# Fitting a minibinder to a TetR family regulator

A methionine on the target, a TetR family transcriptional regulator from Gammaproteobacteria, lay where the second, third and fourth helices of a 70-residue minibinder converged. The site beyond it was mostly helical, mixing nonpolar and basic side chains.

Target sequence: MIIEVASEQFATHGYAATKMVDIAKAADIPKPNVFYYFSSKDKLYYAVLETVTQPLLEASLPLEQLDDPVEALTQYIRTKLMISRDHPHASRVFASEVMSGAKVLPEGIRSKLFQQSQLILEKFANWAEQA

Starting binder: MSAKRLRRIAAKLLKALKKVPPIQAAMMISTVLAYLSGDKEFREYALEQIERMGGYKEEVKKLFKEVEKA

The two are predicted to dock like this:
Amino acid sequence: MIIEVASEQFATHGYAATKMVDIAKAADIPKPNVFYYFSSKDKLYYAVLETVTQPLLEASLPLEQLDDPVEALTQYIRTKLMISRDHPHASRVFASEVMSGAKVLPEGIRSKLFQQSQLILEKFANWAEQA
Amino acid sequence: MSAKRLRRIAAKLLKALKKVPPIQAAMMISTVLAYLSGDKEFREYALEQIERMGGYKEEVKKLFKEVEKA
């Protein structure tokens, strides 16, 4: 599968060092066939990130739904942990991209991540006030 | 970890990360809290996440040591 191979290549070598020809070779697929499905490296990179984006955005729902802060945090962290085990390469790519500034993420995804992060920080601030 | 301790740690982390952009701050906080949970699997996850922190790696390591005492 092209996305799985690309995920490993990006996770191992980084975005800049990874080339479409290397992905094609690792997938055992002619390079033109890779380009048929993904017209650029950027589009393939976005597809890799999208593997985990929606699950990670949904992972924070327990922080909004549960009253007990320890249970809410535990479910949040466990969901993120399970995503990282199910998609180890894509999760690494996503984390590295976000922590370097999230500059190449599509605006719609970046906006959703910003909103999620503000909600998470607000929840922690509410818990901290009860201290 | 008790809810009382969680609240104290959250207060310390929010203060320490006040100038960090929200997306990075949220990831750093969840990583620190996973480490301090006492759960072996959460700790392994947290250690993996530290390696993905880029320029924030040393700051996260400092936070581990600082809040572990809380």

Every structure and binding outcome here came from computation, not experiment. Each mutant was built on the baseline, the best design up to that point, and compared with it. Substitutions were always in the binder.

## 1. A34R and F42H

Binder A34 touched target I77, and F42 lay against target T74, I77, R78 and L81. In this binder, A34R with F42H greatly reduced predicted binding. The arginine reached target K80, while the histidine kept only I77 and L81. Charge repulsion and thinner packing were plausible causes.

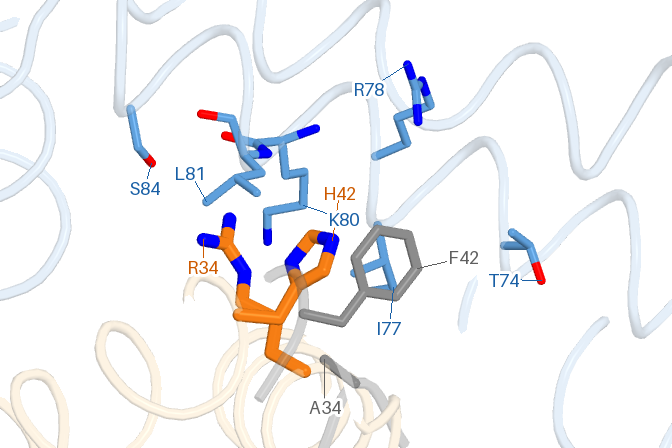
F42H and A34R near target I77, K80 and L81, with old side chains gray, new ones orange and target residues blue. These views use one predicted model apiece and draw its polar contacts as dashes; the discussion ignores those that don't recur across predictions.

## 2. L6E and L33R

Binder L6 rested among target P69, V70, L73 and W127, and L33 met target L73 and F124. The binder bearing L6E and L33R was predicted to engage less tightly than the baseline. The glutamate retained only W127, and the arginine moved to target I77 and W127. Charges probably suited this nonpolar patch poorly.

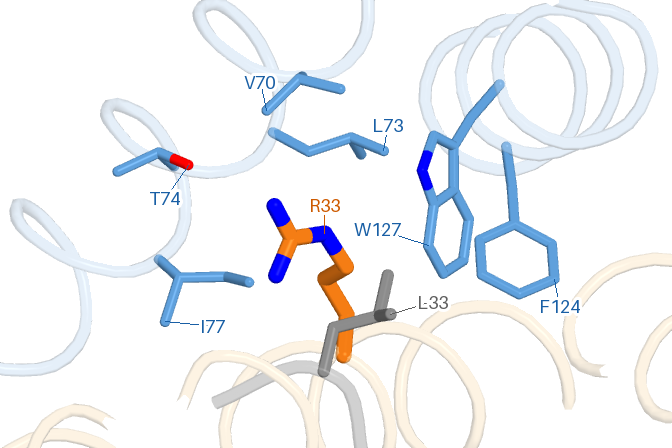
L33R beside target L73, I77, F124 and W127.

## 3. I29M and A34T

On helix 2, I29 touched target F124 and A34 touched target I77. Predicted affinity with I29M and A34T showed a steep decline. The methionine kept F124, but the threonine lost I77 and the binder shifted. A branched side chain may have fitted badly at position 34.

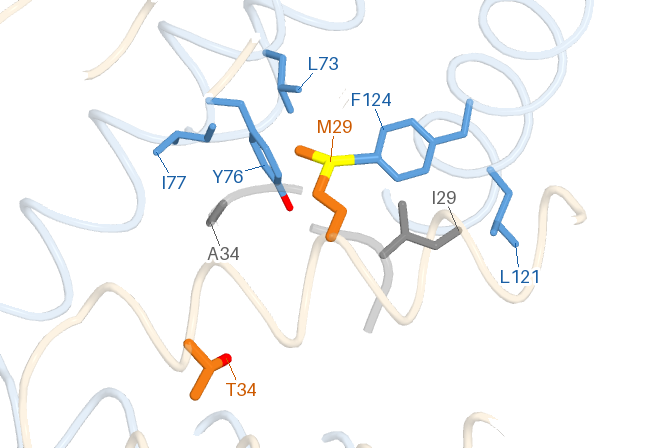
I29M and A34T with target I77 and F124.

## 4. R7H, Q24W and M53W

Binder R7 lay along target W127, Q130 and A131. Binder Q24 hydrogen-bonded to the target's V98 backbone and, like M53, touched target M99. After R7H, Q24W and M53W, modelled affinity was much lower. Both tryptophans preserved the old contacts, whereas the histidine kept only W127. Its shorter reach, or their bulk, may have been responsible.

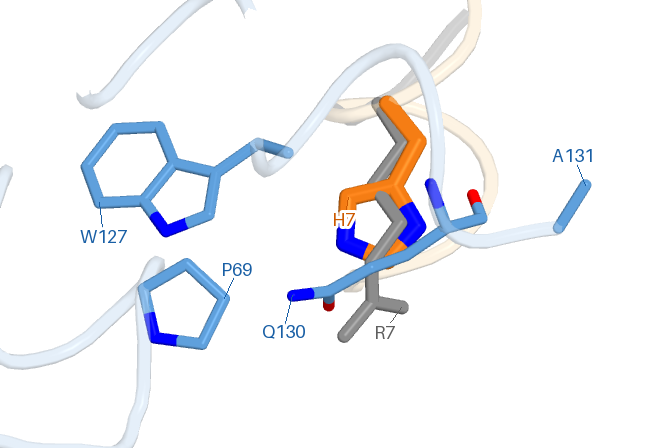
R7H near target W127, Q130 and A131.

## 5. M1E, A25S and M27I

Binder M1 grazed target V70, A25 met target L121, and M27 contacted target A95, V98 and M99. With M1E, A25S and M27I, predicted binding went down. The glutamate had no stable partner, the serine kept L121, and the isoleucine lost A95, perhaps lacking methionine's reach.

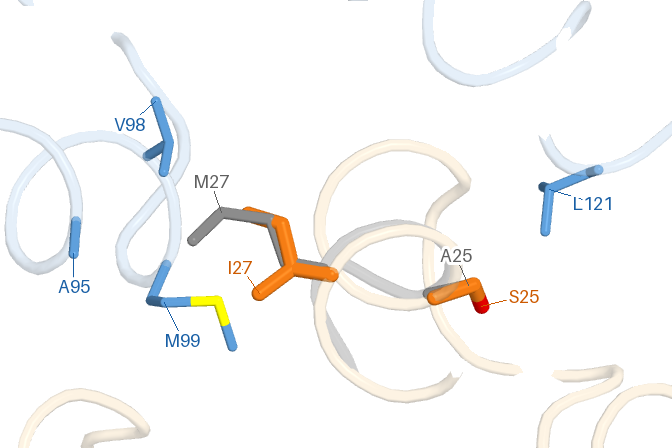
M27I and A25S with target A95, V98, M99 and L121.

## 6. M27R, I29V and L33M

Binder M27 occupied the patch around target M99, while I29 and L33 shared target F124. Under M27R, I29V and L33M, the modelled interaction was strongly disfavoured. The binder shifted: the arginine found no lasting contact, the valine kept F124, and the new methionine met target I77 and K80. Placing charge against a nonpolar patch may have driven the movement.

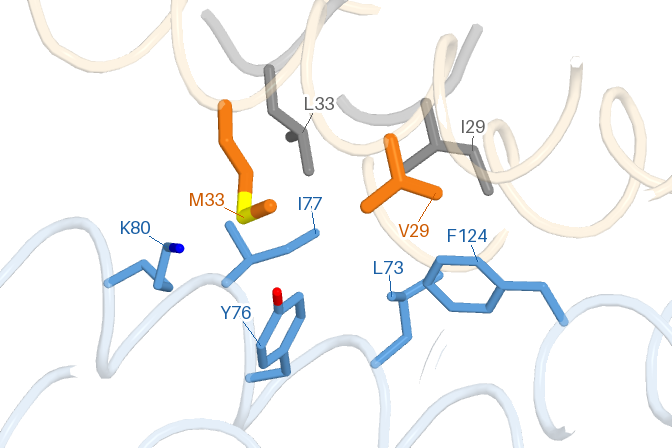
L33M and I29V near target I77, K80 and F124, with the old binder overlaid on the new pose.

## 7. L6E, I29E and F42M

Binder L6 sat by target V70, I29 on target F124, and F42 across target T74 to L81. Together, L6E, I29E and F42M reduced predicted binding. Binder E6 only brushed target W127, E29 touched target L121 and F124, and M42 kept just target I77 and R78. Lost hydrophobic cover was a likely cost.

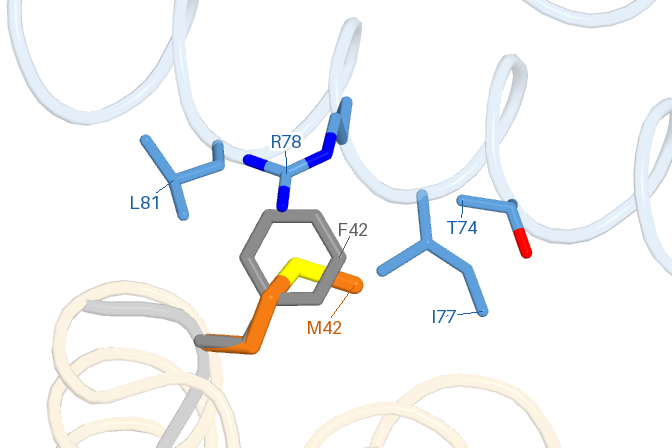
F42M against target T74, I77, R78 and L81.

## 8. I23M, S30D and R52L

Binder I23 touched target L113 and F114, S30 hydrogen-bonded to target K80, and R52 lay against target R92 and A95. The binder bearing I23M, S30D and R52L was predicted to engage more tightly, and became the baseline.

The methionine added target A102 and S117. The aspartate formed a salt bridge with K80 and a hydrogen bond to target Y76. The leucine kept the arginine's contacts while removing a positive charge beside R92. Better charge matching and wider packing probably helped, though no substitution was tested alone.

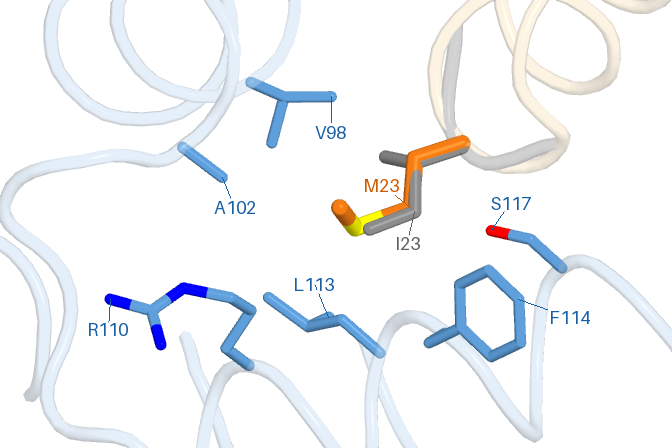
I23M among target A102, L113, F114 and S117.

## 9. L14D, M23L and A34N

Binder L14 covered target F124 and A125, M23 reached from target A102 to S117, and A34 met target I77. Predicted affinity with L14D, M23L and A34N fell far below the baseline. The aspartate and asparagine scarcely reached their partners, and the leucine kept only target L113 and F114. Polar groups facing nonpolar surface likely contributed.

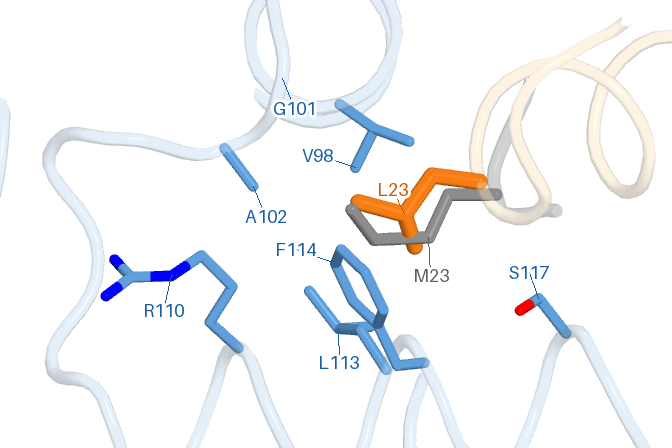
M23L near target A102, L113, F114 and S117.

## 10. L6I, R7E and E41D

Binder L6 and R7 shared target W127, R7 also hydrogen-bonded to target Q130, and E41 touched target L81. After L6I, R7E and E41D, computed affinity was much lower. Positions 6 and 7 kept their packing, and the aspartate paired with target R85. Losing the hydrogen bond and some helix 2 contacts may have outweighed that salt bridge.

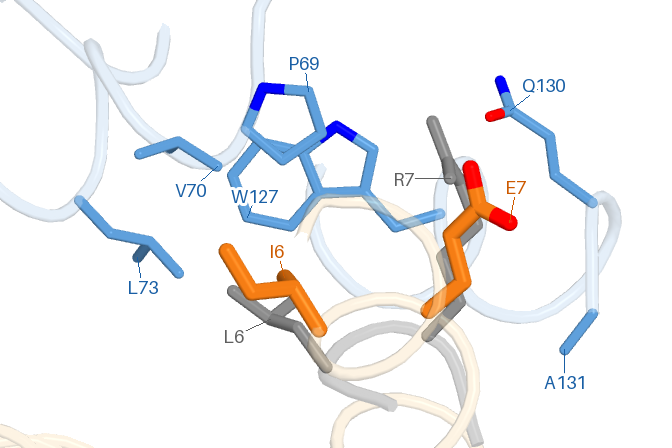
L6I and R7E with target P69, L73, W127 and Q130.

## 11. L33A and E48S

Binder L33 spanned target L73 and F124, and E48 formed a salt bridge with target R85. With L33A and E48S, expected binding went down sharply. The alanine kept only L73, and the serine lost the bridge, although binder E41 took over R85. Both replacements were probably too short.

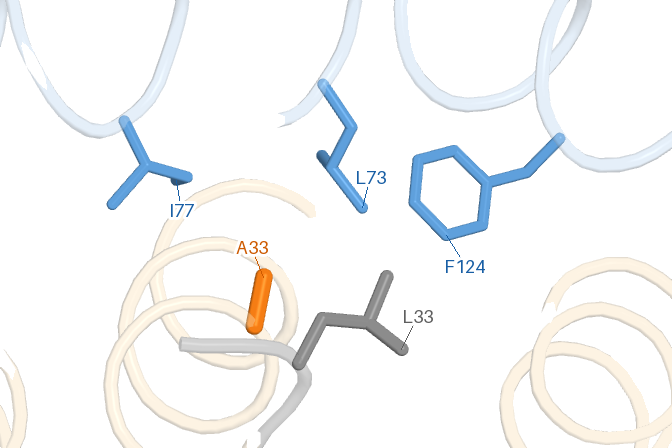
L33A beside target L73, I77 and F124.

## 12. L14Q and M23I

Binder L14 lay on target F124 and A125, and M23 on target A102, L113, F114 and S117. Under L14Q and M23I, the predicted interaction was heavily disfavoured. The glutamine lost F124, while the restored isoleucine traded A102 and S117 for target V98. As in mutant 9, polarity at position 14 and shorter reach at 23 were both possible causes.

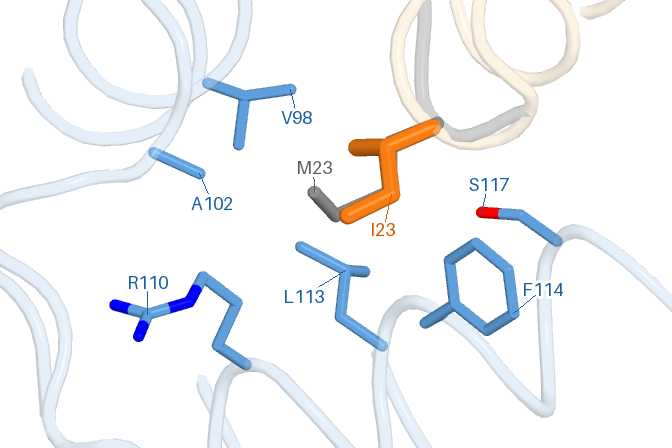
M23I among target V98, A102, L113 and F114.

## 13. L6A and M27N

Binder L6 and M27 filled separate nonpolar patches, around target V70 and M99 respectively. In this binder, L6A with M27N greatly weakened modelled binding. The alanine lost steady contact. The asparagine kept M99 and hydrogen-bonded to target K80, apparently too little to repay the lost packing.

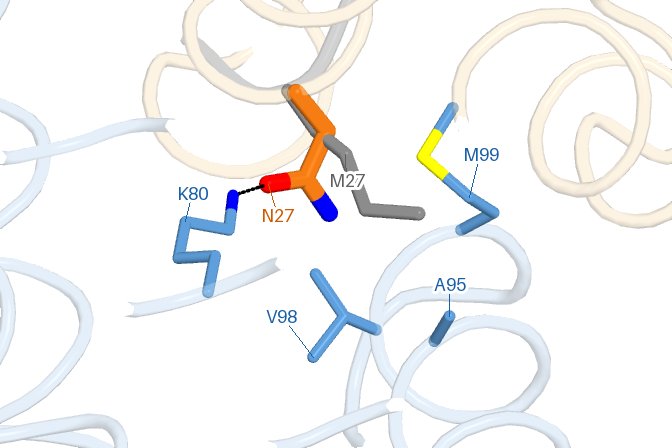
M27N with target K80, A95, V98 and M99.

## 14. A11V, A26R and F42N

Binder A11 skimmed target A128, A26 faced target S117 and L121, and F42 covered target T74 to L81. The binder bearing A11V, A26R and F42N was predicted to hold far less tightly. The valine settled on A128. The arginine hydrogen-bonded to target Y76 and Q116 but approached K80, and the asparagine merely grazed L81. Repulsion and the missing aromatic ring probably dominated.

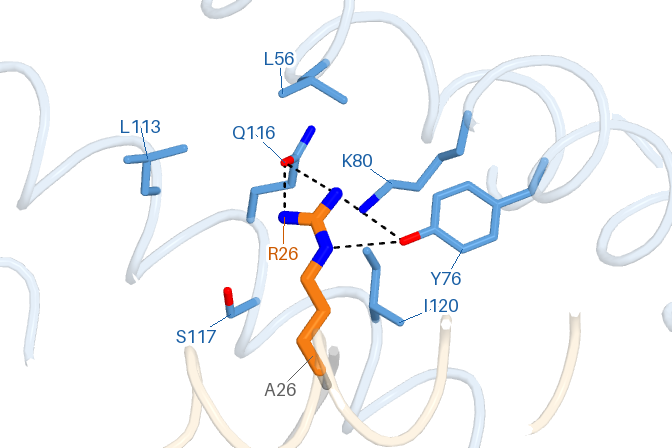
A26R near target Y76, K80, Q116 and S117.

## 15. R7V and M28S

Binder R7 lay along target W127 and hydrogen-bonded to Q130, while M28 touched target M99. Computed affinity with R7V and M28S showed a large decline. The valine met target W127, A128 and A131 but not Q130, and the serine hardly reached M99. Shortening these side chains may have loosened both patches.

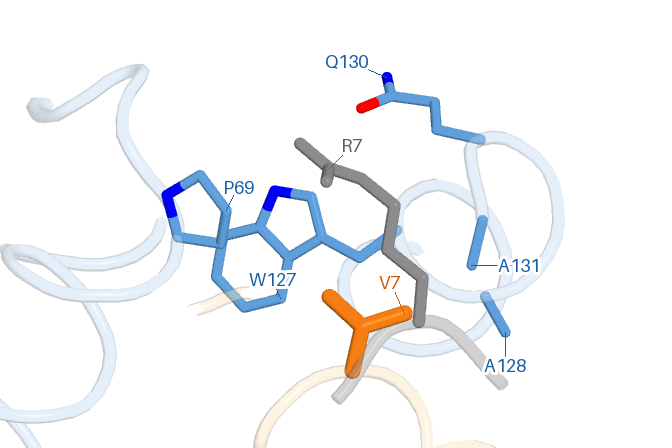
R7V beside target W127, A128, Q130 and A131.

## 16. A10I and A26V

Binder A10 lightly touched target F124 and A128, and A26 rested on target S117 and L121. After A10I and A26V, predicted affinity was higher, and both joined the baseline. The isoleucine packed against F124, and the valine added target I120. Modest nonpolar growth seemingly filled spare room, though the two effects were not separated.

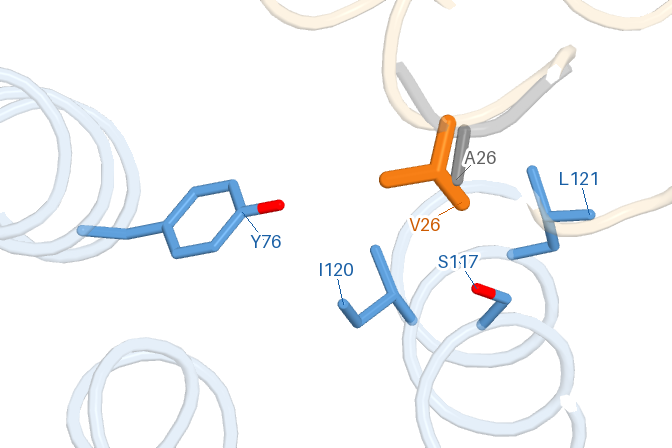
A26V among target Y76, S117, I120 and L121.

## 17. M53S and K65E

Binder M53 touched target M99, while K65 on helix 4 had no regular partner. With M53S and K65E, predicted binding went down. The serine barely reached M99 and the glutamate made no steady contact, so lost packing was the simpler explanation.

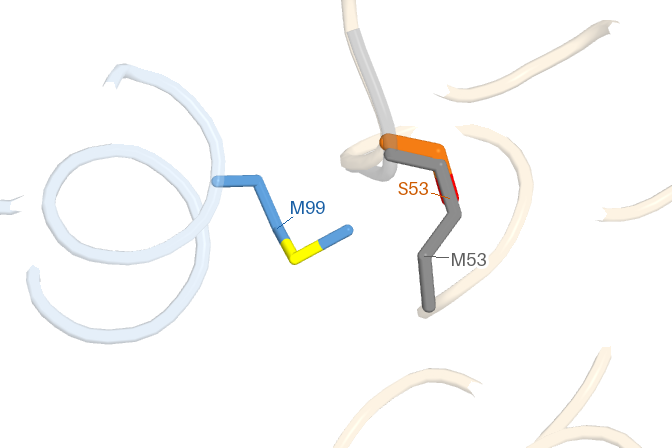
M53S beside target M99.

## 18. L6A and M53S

Binder L6 contacted target P69, V70 and L73, and M53 met target M99. Under L6A and M53S, the modelled interaction was strongly disfavoured. The alanine lost its patch, and the serine again only brushed M99. The steeper fall than in mutant 17 suggested that the leucine mattered in its own right.

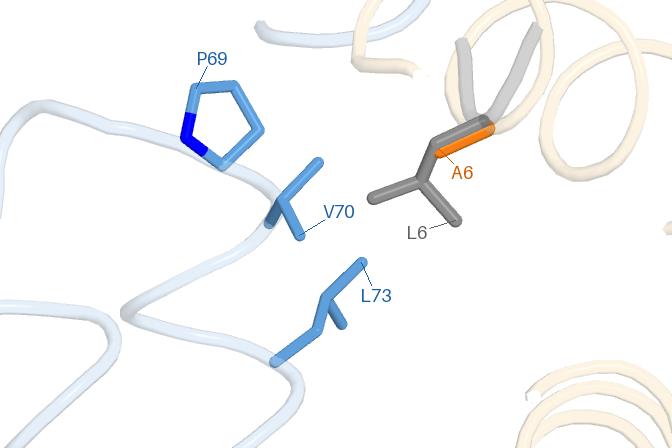
L6A near target P69, V70 and L73.

## What this target wanted

The best design overall was mutant 16, which carried A10I, I23M, A26V, S30D and R52L. It was predicted to bind better than the start, with a confidently modelled interface.

Final binder: MSAKRLRRIIAKLLKALKKVPPMQAVMMIDTVLAYLSGDKEFREYALEQIELMGGYKEEVKKLFKEVEKA

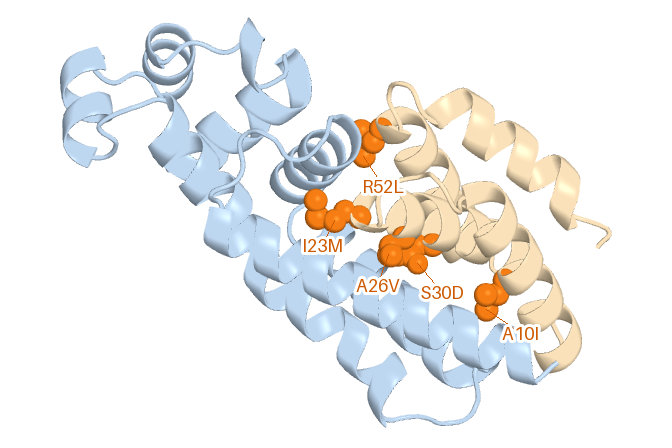
The final complex, with the target pale blue, the binder pale orange and side chains that differ from the start as orange spheres.

The predictions favoured a broad nonpolar face, although grouped substitutions left individual roles inferred. On helix 1, that meant L6 against target P69, V70 and L73, I10 and L14 against target F124, and the long R7 along target W127 and Q130. On helix 2, they favoured flexible methionines at 23 and 27, valine at 26, leucine at 33 and a small alanine at 34. On helix 3, aromatic F42 and the unvaried Y45 covered target I77 and L81, while M53 met target M99.

Near the target's basic residues, the predictions favoured acidic or neutral partners: D30 for target K80 and nearby Y76, E48 for target R85, and L52 beside target R92. They argued against positive charge near K80, polar groups on the nonpolar patches, larger polar residues at binder position 34, and trimming the large side chains that carried the packing.